Interviewer: The target is the integrase SAM-like N-terminal domain-containing protein from Lentilactobacillus: MDPINEPATIQRAKQFLKDYRQWQLRKHSFSKWLNQPDTEMPQTAKQADFECQLRLRTLAAMREIDQPTALLADLLTDRYIHHLTIPQTVADLSTKYHQGYLAERTVNRYQNRALLIFAYACPRILLVK

The starting antibody Fv is: VH: QVQLVQSGAEVKKPGASVKVSCKASGYTLDEPTMHWVRQAPGQGLEWMGYIIMLDGKIKYHQNFKDRVTMTRDTSISTAYMELSRLRSDDTAVYYCARSPDTSGGNALMGYWGQGTTVTVSS VL: DIVMSQSPSSLSASVGDRVTITCKSSQSLYDSDDEKNYLAWYQQKPGKSPKLLIYWGSKLHSGVPDRFSGSGSGTDFTLTISSLQPEDFATYYCQQRYDDYTFGQGTKLEIK

Folding the sequences together gives this model.
């Protein structure tokens, strides 16, 4: 088994999660077709919905593994799904996981590990050799 | 086009509570962050907190943490802000605000409600 | 808590003038992960809701006239109106959105 290129994998996973916003916007630009009888959802809206769900379901799968990995999934959700800043993420995770004080440097280090685990958990091929 | 329509003006006595609604109409995203901001007469803008409509995640400013409750009902695209134990210095216009659909991030306040005047007097 | 300081608190200017309003934060608003400054500018006219002008420090919001511009980075930011128009009479607020959502105290712009 060839070793993976962790920095490249992390960057690919990061970009993959950053793309959530554009898929979300595309999905909702066609929302009016969802409420009309006899109107089939356009293929681009179906793809956008799939891309949103792929990211959300991968994060959900991470939450099912164990508490440390659930924290990492919540970190990625805060940063890339909710667009919270690092200080906002620190506050959220510290409260939810009773971690007391989490330093911003610690959250930055956890983010890279979270992205790597996300890449392993995702059905889309994100690992880079 | 997103429009945010808030509930009408309220007059309250000290010690009461007020609940302001903010309904998003038109085309909306499921995940927007809804912010609440107030402005006392002749004063600047004061951020109170937010709720994320997708999952109900909340953040309150420390000054309001013990008195404010933010909720949402996604079935009618409506957010609520309730402020309890009202004081005369809570007299203000209360705004809801959210991100534009095509700008960057849920944290921008690109769309604002018309404001709800809350007057607290004995 | 990030403190936002605007300067000046008020100013008077004539139509056609170049106007500069500054905003200083107690901490850097730059996020190196997404390479953005989390600073916005708003305009508020009497009796109206605030209107977003500038986000990410320098990005002009859709529909805002190009006489408005934002500059700066980190802790020091500037809103510039290159040629003041009568409809620009308003109060201007900066806002950091890096840690909570703190507004500056406002700058009231009056036209002579």
């Amino acid at each position: 088994m060839d070793p993976i290129n962790e920095p490249a994998t992390i960057q690919r996973a990061k970009q993959f999660l950053k793309d959530y916003r554009q898929w979300q916007l595309r999905k909702h630009s066609f929302s009016k077709w969802l409420n009309q009888p006899d109107t089939e959802m356009p293929q681009t809206a179906k793809q956008a919905d799939f891309e949103c769900q792929l990211r959300l379901r991968t994060l959900a799968a991470m939450r099912e593994i164990d508490q440390p990995t659930a924290l990492l999934a919540d970190l990625l959700t805060d940063r890339y799904i909710h667009h919270l800043t690092i200080p906002q993420t620190v506050a959220d995770l510290s409260t939810k996981y009773h971690q007391g004080y989490l330093a911003e440097r610690t959250v930055n280090r956890y983010q890279n590990r979270a992205l790597l685990i996300f890449a392993y958990a995702c059905p889309r091929i994100l690992l880079v050799k | 086009q997103v429009q945010l329509v808030q509930s009408g003006a309220e007059v309250k006595k000290p010690g009461a509570s007020v609940k302001v609604s903010c309904k998003a109409s038109g085309y909306t995203l499921d995940e927007p962050t809804m912010h609440w901001v107030r402005q006392a007469p002749g004063q600047g803008l004061e951020w109170m907190g937010y709720i994320i409509m997708l999952d109900g995640k909340i953040k309150y400013h420390q000054n309001f943490k013990d008195r404010v409750t933010m909720t949402r009902d996604t079935s009618i695209s409506t957010a609520y802000m309730e402020l309890s134990r009202l004081r005369s210095d809570d007299t203000a216009v209360y705004y809801c605000a959210r991100s534009p659909d095509t700008s960057g991030g849920n944290a921008l306040m690109g769309y604002w409600g018309q404001g709800t005047t809350v007057t607290v007097s004995s | 808590d990030i403190v936002m300081s605007q300067s000046p608190s008020s100013l008077s200017a004539s139509v056609g003038d170049r106007v500069t309003i500054t905003c200083k934060s107690s901490q850097s608003l730059y996020d190196s992960d997404d390479e953005k400054n989390y600073l916005a500018w708003y305009q508020q006219k009497p009796g109206k809701s605030p209107k977003l002008l500038i986000y990410w420090g320098s990005k002009l919001h859709s529909g805002v006239p190009d006489r408005f511009s934002g500059s700066g980075s980190g802790t020091d930011f500037t809103l510039t109106i290159s040629s003041l128009q009568p409809e620009d009479f308003a109060t201007y607020y900066c806002q950091q959105r890096y840690d909570d959502y703190t507004f500056g105290q406002g700058t009231k712009l009056e036209i002579k």

Designer: All structures and binding changes here come from computer predictions for each variant, not from measurements.

Interviewer: Numbering along each chain, with H: for heavy, L: for light and no prefix for the target, what does H:E31N in CDR-H1 do?

Designer: Predicted binding is about the same. The glutamate only grazes Y20, Q24 and H28, while the shorter, neutral asparagine hydrogen-bonds to the backbone of I81. H:T28 also gains a backbone hydrogen bond with H28, but L:D33 loses its bonds to Y80 and Q111. The gains and losses may cancel, and the starting design stays.

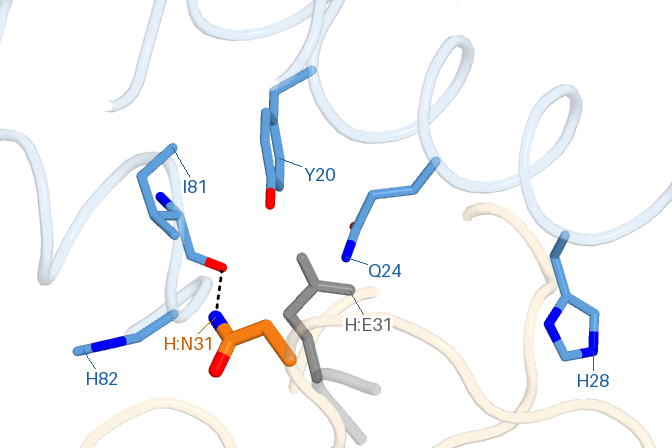
H:E31N near Y20, Q24, H28 and I81, with the old side chain in gray, the new one in orange and target residues in blue. In every panel, a dashed line is a polar contact in that particular model; the text goes by what most predictions agree on, which may be fewer bonds.

Interviewer: What about H:S99N, at the base of CDR-H3?

Designer: The modelled interaction hardly changes, so serine remains. Neither side chain has a steady contact with the target. Elsewhere, H:Y27 meets K32 and H:T28 gains a backbone hydrogen bond with H28, while L:D33 loses its bond to Q111.

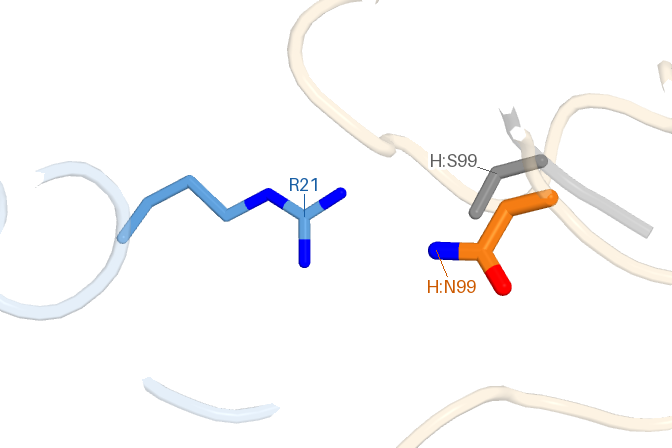
H:S99N, shown with target residue R21.

Interviewer: How does a histidine in CDR-H1, H:E31H, compare?

Designer: It is predicted to bind about as tightly as the start and is not kept. Where glutamate makes only glancing contact, the histidine ring lies against Y20 and Q24 and hydrogen-bonds to both. These closer contacts bring no evident advantage.

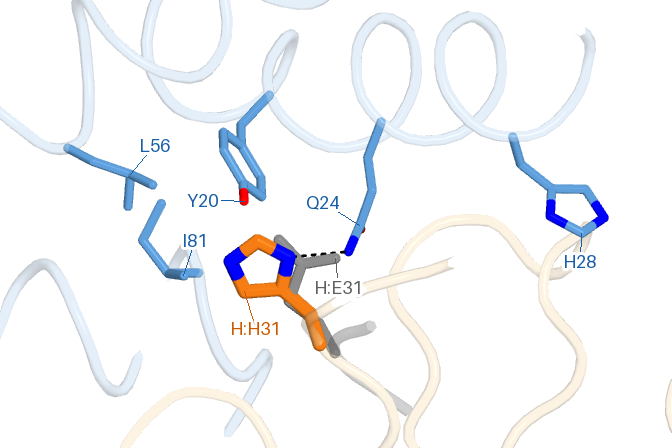
H:E31H among target residues Y20, Q24, H28, L56 and I81.

Interviewer: And proline at the same position, H:E31P?

Designer: Predicted binding is weaker, so glutamate stays. The variant cannot be placed reliably on the target, which leaves no new contacts to compare. Proline restricts the backbone and lacks an amide hydrogen, so it may distort a loop that accepts asparagine and histidine.

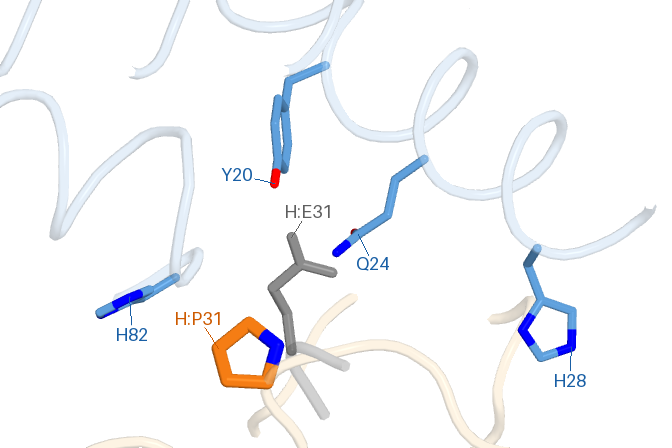
H:E31P, shown with target residues Y20, Q24, H28 and H82.

Interviewer: What happens with L:R97N in CDR-L3?

Designer: This variant is predicted to bind more tightly and becomes the best design so far. Arginine and asparagine both just brush T85 and Q88, and L:D33 loses its hydrogen bond to Y80, so the contacts do not explain the gain. Possibly a small, neutral residue fits here more easily than a long, charged one with no acidic partner on the target.

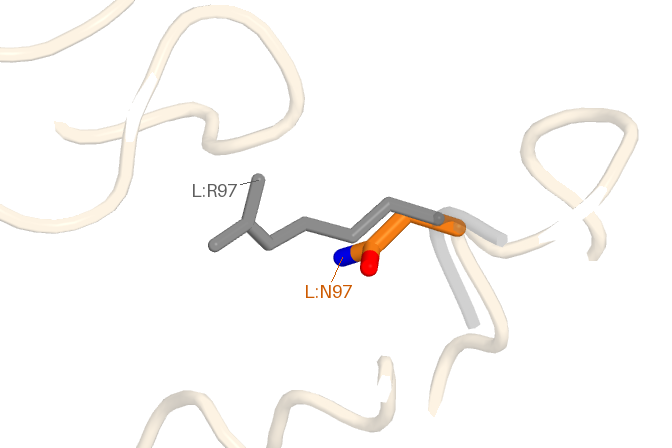
Close-up of L:R97N, with no target residue near enough to be drawn.

Interviewer: What does L:G57A in CDR-L2 do on that background?

Designer: It leaves predicted binding essentially unchanged and is set aside. Neither glycine nor alanine steadily touches the target, so the added methyl group seems to have nothing to engage.

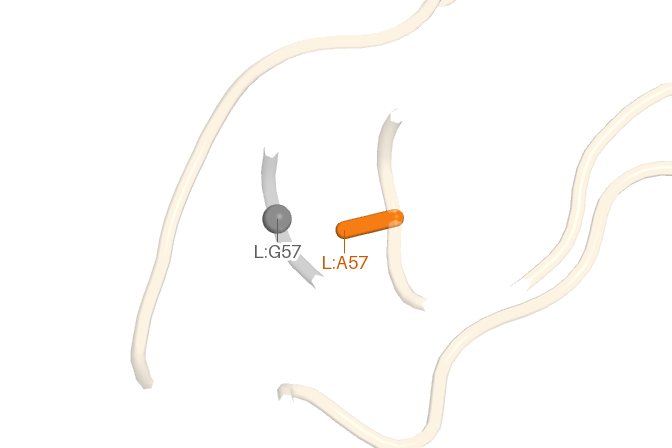
Close-up of L:G57A, with no target residue in range.

Interviewer: And L:D31L in CDR-L1?

Designer: The modelled interaction gets stronger, and the mutation is carried forward. The aspartate forms a salt bridge with R79 in the starting design, but in the best design so far it only skims R79, T85 and I86. Leucine rests against T85, and nearby L:D33 settles against I86, although H:L29 loses contact with L25. A nonpolar side chain probably suits the methyl group of T85 and its neighbours better than a loosely paired charge does.

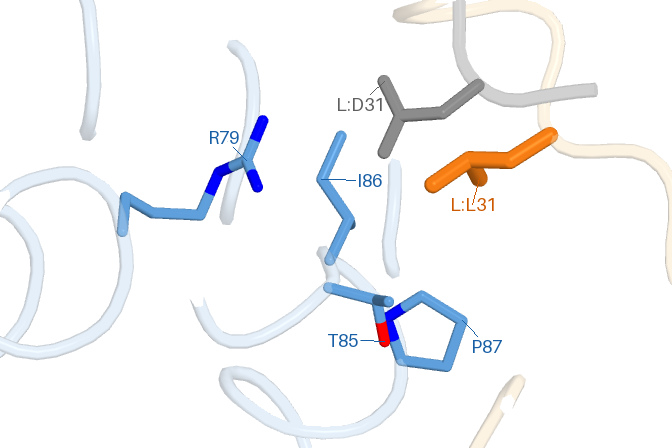
L:D31L beside target residues R79, T85, I86 and P87.

Interviewer: How does H:K57Q in CDR-H2 fare?

Designer: It is predicted to bind more weakly, so lysine is retained. Lysine forms salt bridges with D78 and D92 while lying against H82. Glutamine keeps the H82 contact and hydrogen-bonds to D78 and K96, but it has no charge to offer the acidic pair, which is the likely cost. Elsewhere, L:D99 gains contact with P87 and L:D33 loses its salt bridge to R79, which may also matter.

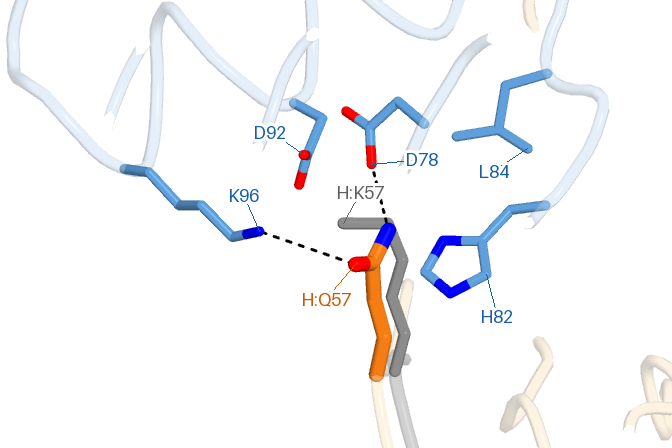
H:K57Q with target residues D78, H82, D92 and K96.

Interviewer: What comes of H:L108G in CDR-H3?

Designer: Predicted binding is stronger, making this the best design so far. Neither leucine nor glycine holds a contact with the target, but a salt bridge appears between L:D34 and R79. The effect is presumably indirect: removing a bulky side chain may let the heavy and light loops settle differently.

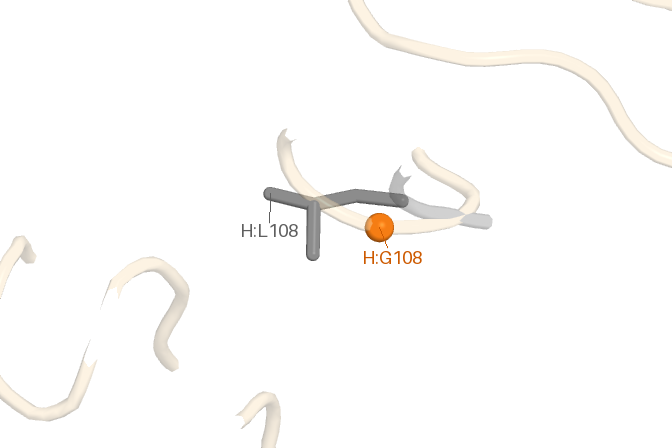
Close-up of H:L108G, with no target residue close enough to appear.

Interviewer: And H:S103T, in the same loop?

Designer: There is no real change in predicted binding, and serine stays. Serine lightly touches R21. Threonine, with its extra methyl group, also reaches Q22 and L25, but all these contacts are faint, perhaps too faint to matter.

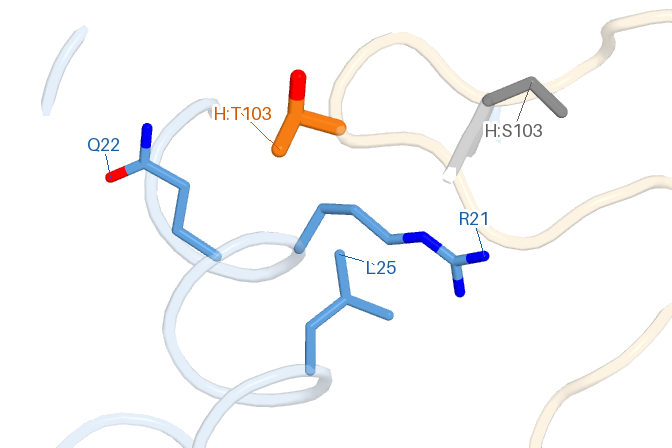
H:S103T near target residues R21, Q22 and L25, with the old binder laid onto the new pose.

Interviewer: Back at the base of CDR-H3, what does H:S99D do?

Designer: The variant is predicted to bind more tightly, so the mutation is kept. Like serine, aspartate makes no steady target contact, but its neighbours gain some. H:P100 and H:T102 form backbone hydrogen bonds with R21, and H:D101 leans against L25. The negative charge may shape the loop or favor the approach of the positive R21. The similarly sized asparagine makes no difference here, but that variant has an earlier background, so the comparison does not isolate charge.

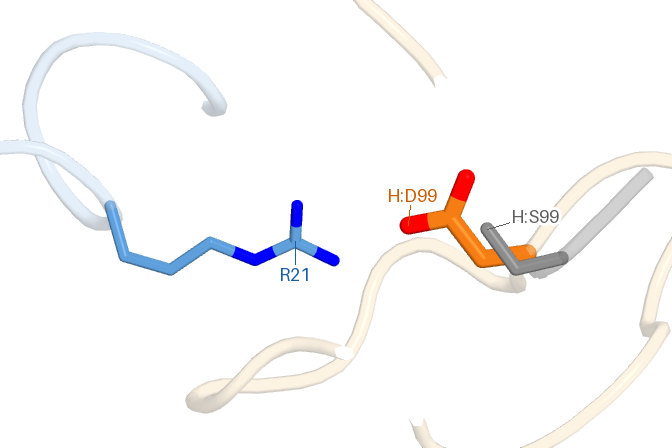
H:S99D, shown with target residue R21.

Interviewer: What about H:N106G, further along that loop?

Designer: The modelled interaction gets weaker, and asparagine remains. It sits against H83 and hydrogen-bonds both to that residue's backbone and to Q88. Glycine keeps only a slight touch on H83. Losing the amide probably removes an anchor, and the added flexibility may loosen the loop.

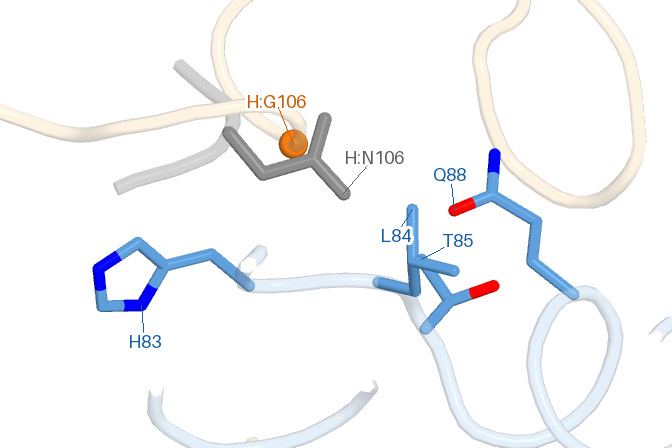
H:N106G beside target residues H83, L84, T85 and Q88.

Interviewer: How does H:E31N in CDR-H1 behave on the present background?

Designer: Predicted binding is level with the best design so far, which keeps its glutamate. That glutamate now hydrogen-bonds to Y20 and Q24, lies against Q24 and forms a salt bridge with K27, whereas asparagine only grazes Y20 and Q24. However, H:T28 gains a backbone hydrogen bond with H28, and H:L29 also comes against H28, which may compensate.

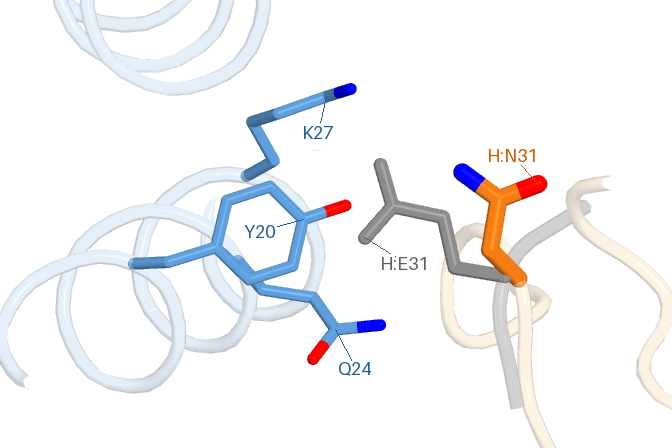
H:E31N with target residues Y20, Q24 and K27.

Interviewer: And L:Y38N in CDR-L1?

Designer: The modelled interaction is about as strong as before, so tyrosine stays. Its ring rests on T85, which the smaller asparagine scarcely reaches. Meanwhile L:L31 trades contact with I86 for P87, and H:T28 gains a hydrogen bond to N35. These adjustments may offset the missing ring.

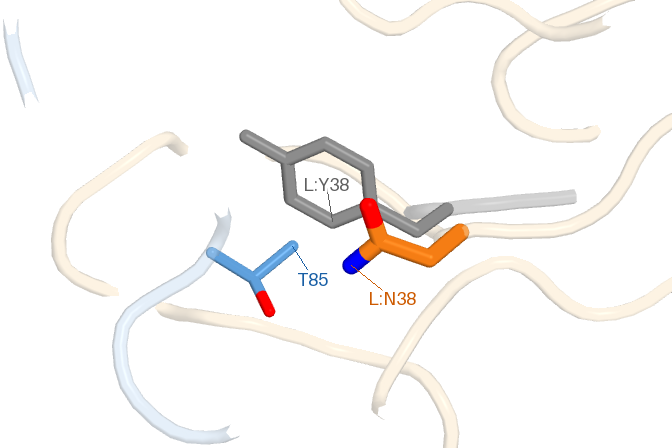
L:Y38N next to target residue T85.

Interviewer: Which design comes out best overall?

Designer: The one carrying L:R97N+L:D31L+H:L108G+H:S99D, which is predicted to bind far more tightly than the start and has a confidently modelled interface. Its sequence is: VH: QVQLVQSGAEVKKPGASVKVSCKASGYTLDEPTMHWVRQAPGQGLEWMGYIIMLDGKIKYHQNFKDRVTMTRDTSISTAYMELSRLRSDDTAVYYCARDPDTSGGNAGMGYWGQGTTVTVSS VL: DIVMSQSPSSLSASVGDRVTITCKSSQSLYLSDDEKNYLAWYQQKPGKSPKLLIYWGSKLHSGVPDRFSGSGSGTDFTLTISSLQPEDFATYYCQQNYDDYTFGQGTKLEIK

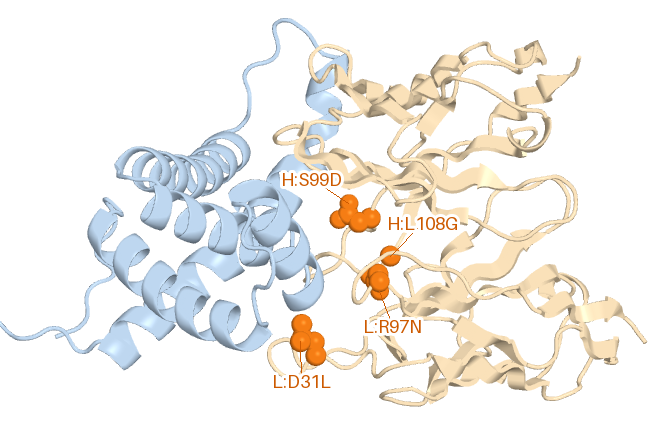
The whole final complex, with the target in pale blue, the binder in pale orange and the side chains that differ from the start as orange spheres.

Interviewer: What does this target want from a binder?

Designer: The predictions favor a binder that covers the stretch from D78 to D92 and also reaches the helix bearing R21. The clearest side-chain preferences are a positive charge at H:K57, facing D78 and D92, and a hydrogen-bonding amide at H:N106, facing H83 and Q88. Beside T85 and I86, the nonpolar L:L31 is favored over aspartate.

Around these, H:I52 and H:D55 meet H82, L:D34 pairs with R79, L:Y98 engages T85 and P87, L:Y101 bonds to Q88, and the CDR-H3 backbone holds R21 and Q22. Their individual contributions are not isolated.

Positions with little or no side-chain contact matter too. Predicted binding is stronger with the small, neutral L:N97, the minimal H:G108 and the acidic H:D99, probably through the way the loops sit. H:E31, H:S103 and L:Y38 tolerate some substitution. The predictions argue against proline in place of H:E31, neutralizing H:K57, removing the side chain of H:N106, and returning to the bulkier arginine at L:N97 or leucine at H:G108.